Q: What surface does this minibinder cover? The target is a carboxymuconolactone decarboxylase-like domain-containing protein from Pseudomonadota.

Target: MESTSSFLQSVRKARSYGIGEFLEIIGELSQESTRKGLLGRKTKELVTFGIALHKQCERCICIHADDAKKIGASENELEQVRRIALFMRSTPGKDEHLWKSWKRSWQQFVLTKGAIKPRNRELIALGISIIMQHRKHIRLHVRAARSLGHEPGAVVEVMPIALLMDGAPALSQIPSLVKALEKAEAHDQ

Starting binder: ALLMIEDGEATPEQFLRYAETMFRFLNADDDDEDADDAFDPDSPEFKAAFRAYLREFYGEEVLAYYQ

This is the structural model for those sequences.
């Protein structure tokens, strides 16, 4: 991995070729996607870190681990995000027995006491689900986060983070996210 | 166990809603996106099955919260 100094020099060179406006736009999205809203900044940085782990972006992993630590994330919280990313990596294909087994194992993991609140573990899994473009995961984790007390707006705040990290593929999942939120509202009463 | 409730991670109502969500997803046909909505939560069959699920996964004491 390039040193921070070497990376920044390359970014300055790239800017000299005329892409500065786009670098400014992505920088603004980076700031706004993790700004405190209904979700706190730490929760948003943990979601971002989980997506970085899933995408295997070495620089993103380092940056977002450091950003999370700067706002109070513990090593135990970061390790729990690594475990979530591993869970999501093990998503089975079309085998129904493996999928049911995955859901059961995930449930046991969410029930186990840990450094991150269960409702926020579900948000981290949701962020990764969007990157995976996985309809069953999106439906599961939206419903779970809502059942554990997150407002619909808090759940939606995961999408700007996914847009930062993945762009148009993440945007394409808005219909699945909205449908899952609408079904969760129907179950509220 | 009830650690989520006792640690303040969830209210009893939030916990039961989560548990029901997981129960529906474990028992639904995943190829039919509306299958988990087909369950009638007021039916005696659903209630009996859900009580058994709660006992198995969360323990006997959690049944005190389920009416």
């Amino acid at each position: 991995m390039e040193s921070t100094s070497s990376f920044l020099q390359s970014v300055r060179k790239a800017r000299s070729y005329g892409i500065g406006e786009f670098l400014e736009i992505i920088g603004e999205l980076s700031q706004e996607s993790t700004r405190k809203g209904l979700l706190g900044r730490k929760t948003k940085e943990l979601v971002t870190f989980g997506i970085a782990l899933h995408k295997q972006c070495e620089r993103c992993i380092c940056i977002h681990a450091d950003d999370a630590k700067k706002i109070g994330a513990s090593e135990n919280e970061l390790e729990q995000v690594r475990r979530i990313a591993l869970f999501m990596r093990s998503t089975p294909g079309k085998d129904e027995h493996l999928w049911k087994s995955w859901k059961r194992s995930w449930q046991q993991f969410v029930l186990t006491k840990g450094a991150i609140k269960p409702r926020n573990r579900e948000l981290i899994a949701l962020g990764i689900s969007i990157i995976m473009q996985h309809r069953k995961h999106i439906r599961l984790h939206v419903r779970a986060a809502r059942s554990l007390g997150h407002e619909p707006g808090a759940v939606v705040e995961v999408m700007p983070i996914a847009l930062l990290m993945d762009g148009a593929p993440a945007l394409s999942q808005i219909p699945s996210l909205v449908k899952a939120l609408e079904k969760a509202e129907a179950h509220d009463q | 166990a009830l650690l989520m409730i006792e640690d303040g991670e969830a209210t009893p109502e939030q916990f039961l809603r989560y548990a029901e969500t997981m129960f529906r997803f474990l028992n639904a046909d995943d190829d039919d996106e509306d299958a988990d909505d087909a369950f009638d939560p007021d039916s005696p069959e659903f209630k009996a099955a859900f009580r058994a699920y709660l006992r198995e996964f969360y323990g006997e004491e959690v049944l005190a919260y389920y009416q």

A: The site is a mostly helical surface, rich in lysine and arginine, with nonpolar patches between the charges. Every structure and outcome here is a model's prediction, not a laboratory measurement.

Q: What does Y18L, in the binder's second helix, do?

A: It is predicted to impair binding. Neither this mutant nor the start docks convincingly, so contacts cannot say why. The start remains the current lead.

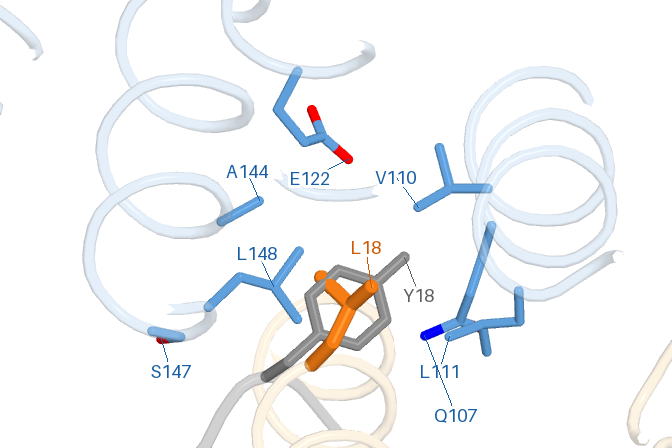
Y18L near target V110, L111 and L148, with the old side chain gray, the new one orange and target residues blue. In every panel, a dashed line is a polar contact in that particular model; a bond that most other predictions lack is treated as absent in the text.

Q: And E9R, in the loop before that helix?

A: Predicted affinity stays about the same. The charge is reversed, but the binder's placement is still uncertain, and E9 stays.

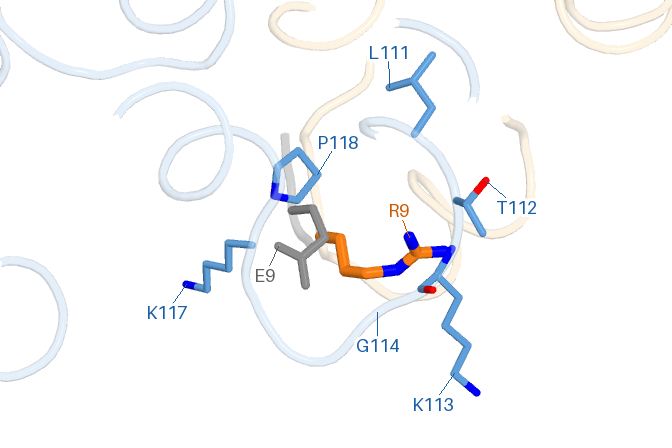
E9R near target K113, K117 and P118.

Q: What about F25A in the second helix, with D30G in the following loop?

A: The pair is predicted to be harmless, but is not kept. Without a reliable pose, losing a ring and a carboxylate says little about either position.

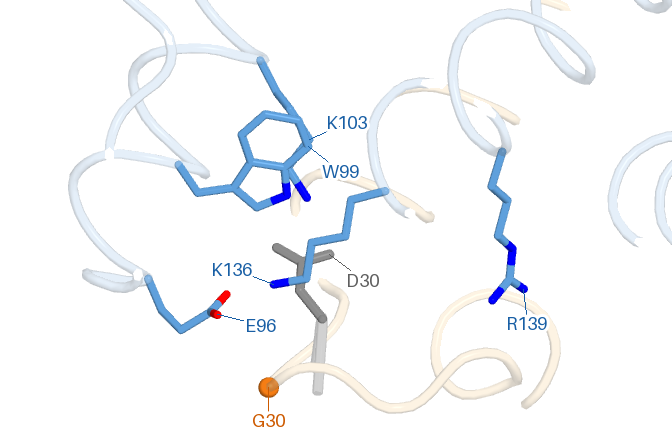
D30G near target W99, K103 and K136.

Q: How does Y18F fare with Y53I, in the fourth helix?

A: This mutant is less likely to bind, by the model, and is dropped. Both hydroxyls and one ring disappear, but no dependable structure shows which matters.

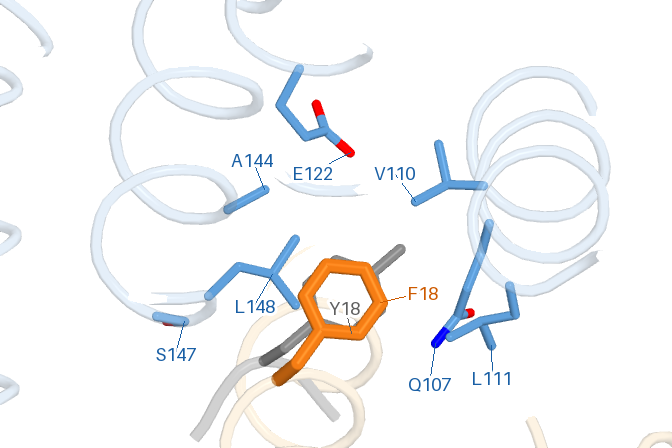
Y18F near target V110, L111 and E122.

Q: And F15L with F57Y, in those same helices?

A: That brings a large predicted gain and becomes the current lead. The binder now has a credible pose: L15 grazes target L111, and Y57 hydrogen-bonds to target R104. Tyrosine's added hydroxyl plausibly suits that arginine, but neither replacement can be credited alone.

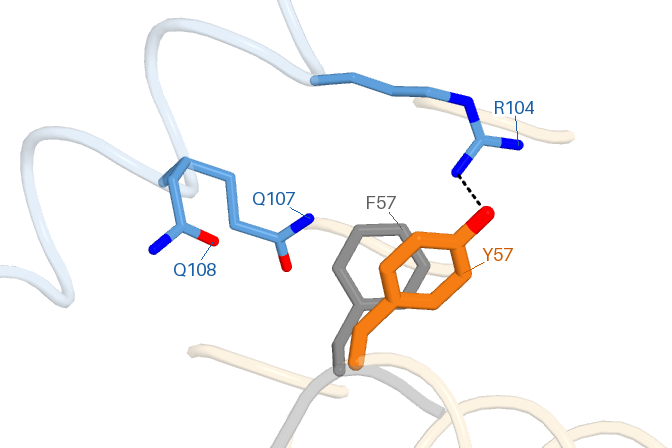
F57Y near target R104, Q107 and Q108.

Q: What happens with L3W, in the first helix?

A: Predicted affinity increases, and W3 is carried forward. L3 has no consistent partner, whereas W3 lies against target L111, T112, K113 and P118 and hydrogen-bonds to the L111 backbone. The broad indole, with its NH donor, probably reaches a surface that leucine cannot. Meanwhile, binder M22 loses contact with target K103.

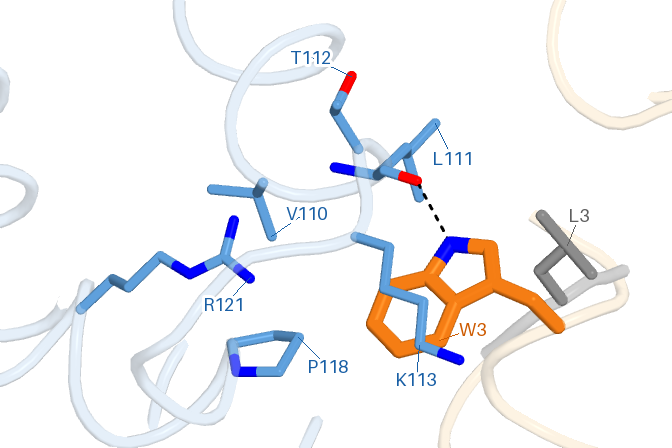
L3W near target L111, T112, K113 and P118.

Q: What about E33D, in the third helix?

A: Predicted binding is essentially unchanged, so E33 stays. Both acids form salt bridges with target R135 and K179. D33 adds one to target R139, as does binder D36, yet the extra pairing brings no evident benefit.

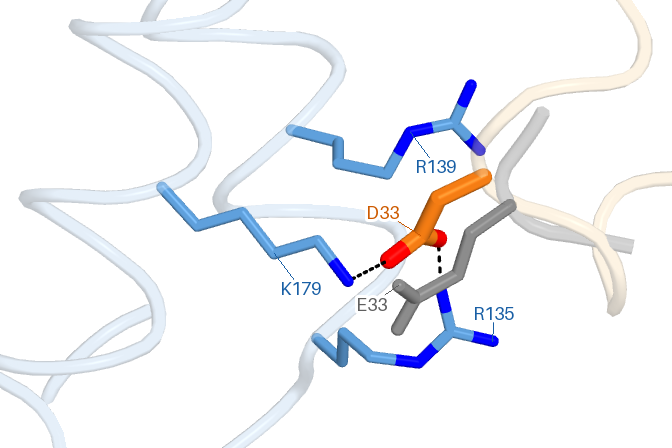
E33D near target R135, R139 and K179.

Q: And A10L, in the first loop?

A: It is predicted to be harmful and is set aside. Either residue only skims target L148. Elsewhere, binder M4, Q14 and R17 lose packing while Y18 and M22 gain contacts, so the larger side chain may shift how the binder sits.

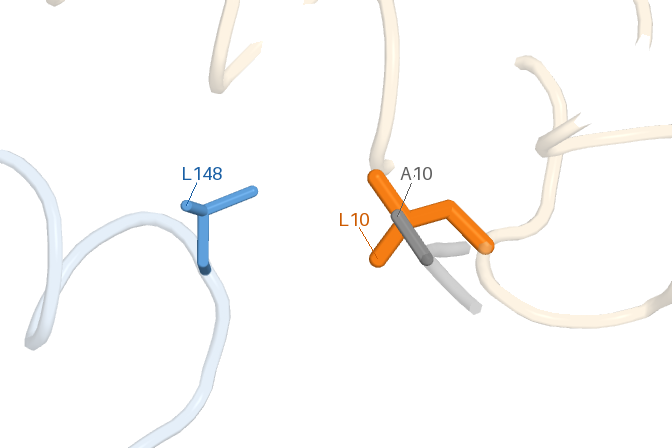
A10L near target L148.

Q: How do D30L and Y57R do together?

A: They give a predicted loss, and the current lead stands. D30, though near the like-charged target E96, has a salt bridge to target K103 and a hydrogen bond to target W99. L30 makes only a backbone hydrogen bond to target R139. Y57 by now just brushes the target, and R57 puts positive charge beside target R104. Lost pairing, repulsion or both could be responsible.

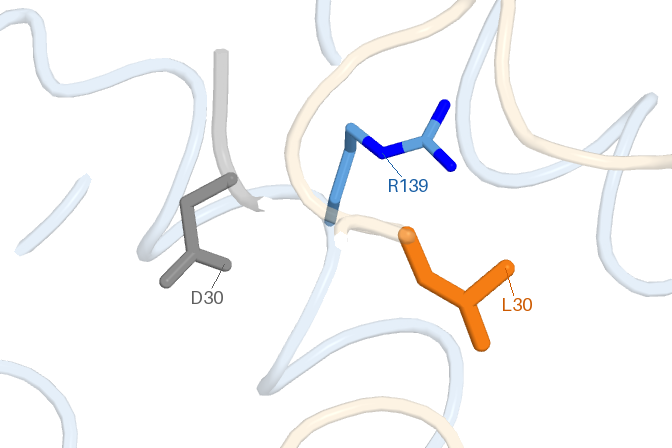
D30L near target R139, with the old binder laid onto the new pose.

Q: What of Y53F with L63A, in the fifth helix?

A: The model finds them harmless, and neither is kept. F53 gives up the hydrogen bond from Y53 to target Q107, while position 63 has no lasting contact either way. Binder Y57 regains its bond to target R104, which may compensate.

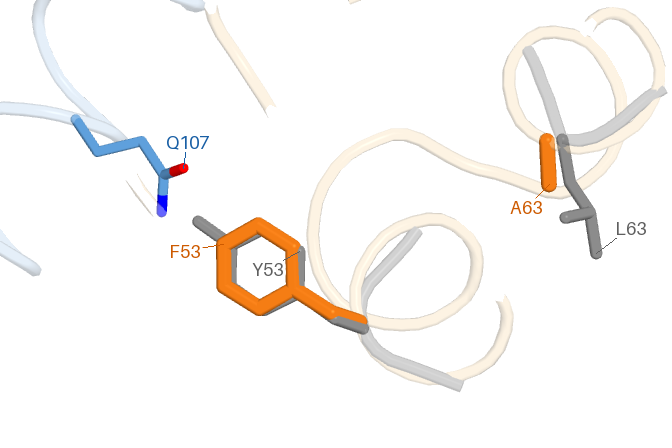
Y53F and L63A, shown with target Q107.

Q: And E9D with R17K, in the second helix?

A: Predicted affinity holds level, leaving the current lead in place. Position 9 moves from target K117 to P118. K17, like R17, rests against target S147, and it adds a salt bridge to target D188. Both replacements preserve charge, perhaps explaining the tolerance.

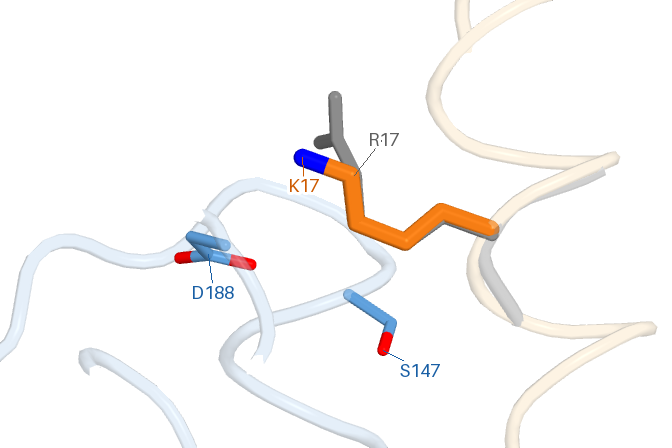
R17K near target S147 and D188.

Q: What does the loop replacement D31Y do?

A: It is predicted to be neutral and is not adopted. A salt bridge to target K136 gives way to packing against target E96 and K136, plus hydrogen bonds to E96 and the target K94 backbone. The trade appears even.

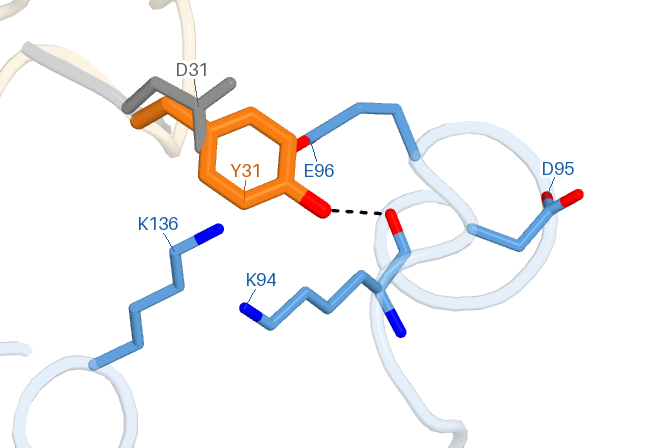
D31Y near target K94, E96 and K136.

Q: And Y58N, in the fourth helix?

A: Predicted affinity decreases, so Y58 stays. The tyrosine hydrogen-bonds to target Q107 and presses against both Q107 and target L111, whereas asparagine scarcely reaches L111. It is probably too short to do either job.

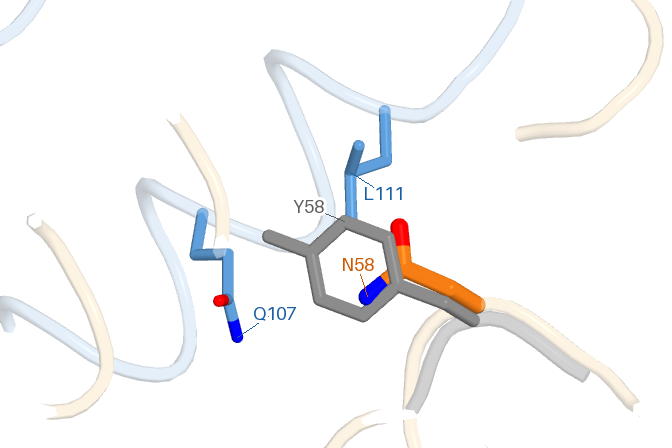
Y58N near target Q107 and L111.

Q: What about E33W with D36I, both in the third helix?

A: This mutant is more likely to bind, by the model, and becomes the current lead. Salt bridges to target R135, K179 and R143 go, and I36 only grazes R143. W33, however, nestles among target R139, R143, K179, A180 and K183. Arginine's flat head and lysine's hydrocarbon stem can both accommodate an aromatic ring, which may explain the result, though neither replacement is seen alone. Binder D31 also takes over from D30 at target W99 and K103.

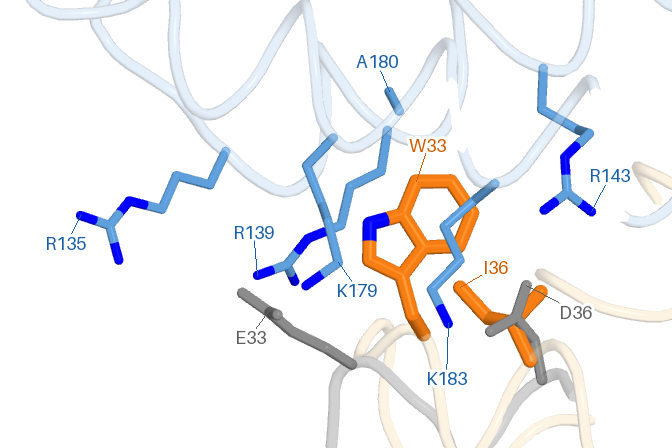
E33W and D36I near target R139, R143, K179 and K183.

Q: How does Y18W fare with D31W?

A: The pair gives a large predicted loss and is dropped. Y18 sits among target V110, L111, A144 and L148. W18 keeps those neighbors, adds target Q107 and S147, and hydrogen-bonds to target E122. W31 packs more widely than D31 but forfeits its salt bridge to target K103 and hydrogen bond to target W99. Binder Y58 also loses its bond to Q107, and M4 its contact with L111. The added bulk may disturb the fit, but the blame cannot be divided.

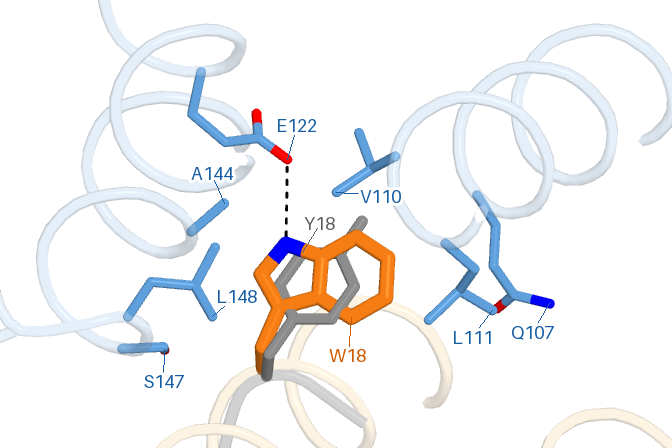
Y18W near target V110, L111, E122, A144 and L148.

Q: Which design ranks best overall?

A: The one carrying L3W, F15L, E33W, D36I and F57Y. Its interface is confidently modelled, and it is predicted to be far more likely to bind than the start.

Its sequence: ALWMIEDGEATPEQLLRYAETMFRFLNADDDDWDAIDAFDPDSPEFKAAFRAYLREYYGEEVLAYYQ

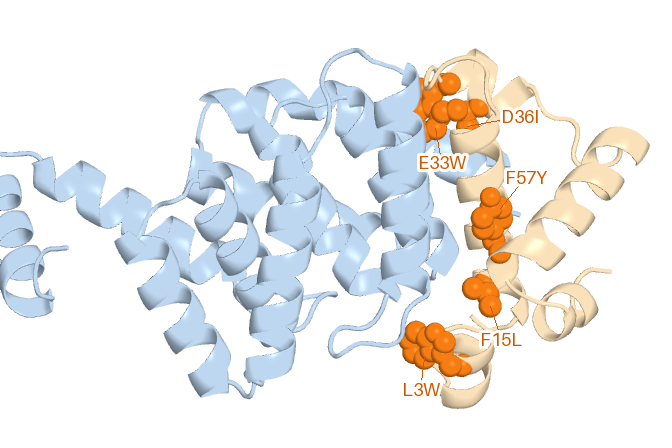
The final complex, with the target pale blue, the binder pale orange and side chains that differ from the start as orange spheres.

Q: What does this target want from a binder?

A: The predictions favor aromatic side chains at particular spots: W3 by target L111 and P118, Y18 on the nonpolar patch around target V110 and L148, Y58 at target Q107, and W33, paired with I36, among the target's basic side chains. They also favor L15 and Y57 together, although neither is a main contact in the best design. There, binder M22, F25 and L26 add packing, while the acids D7, D31 and D37 pair with target K113, K103 and R143, respectively.

The predictions disfavor leucine at binder position 10, asparagine at 58 and every mutant that replaces Y18, though only Y18L isolates that position. Positive charge beside target R104 is also suspect. Extra salt bridges alone bring no predicted gain, and a larger ring seems worthwhile only where the surrounding interface can accommodate it.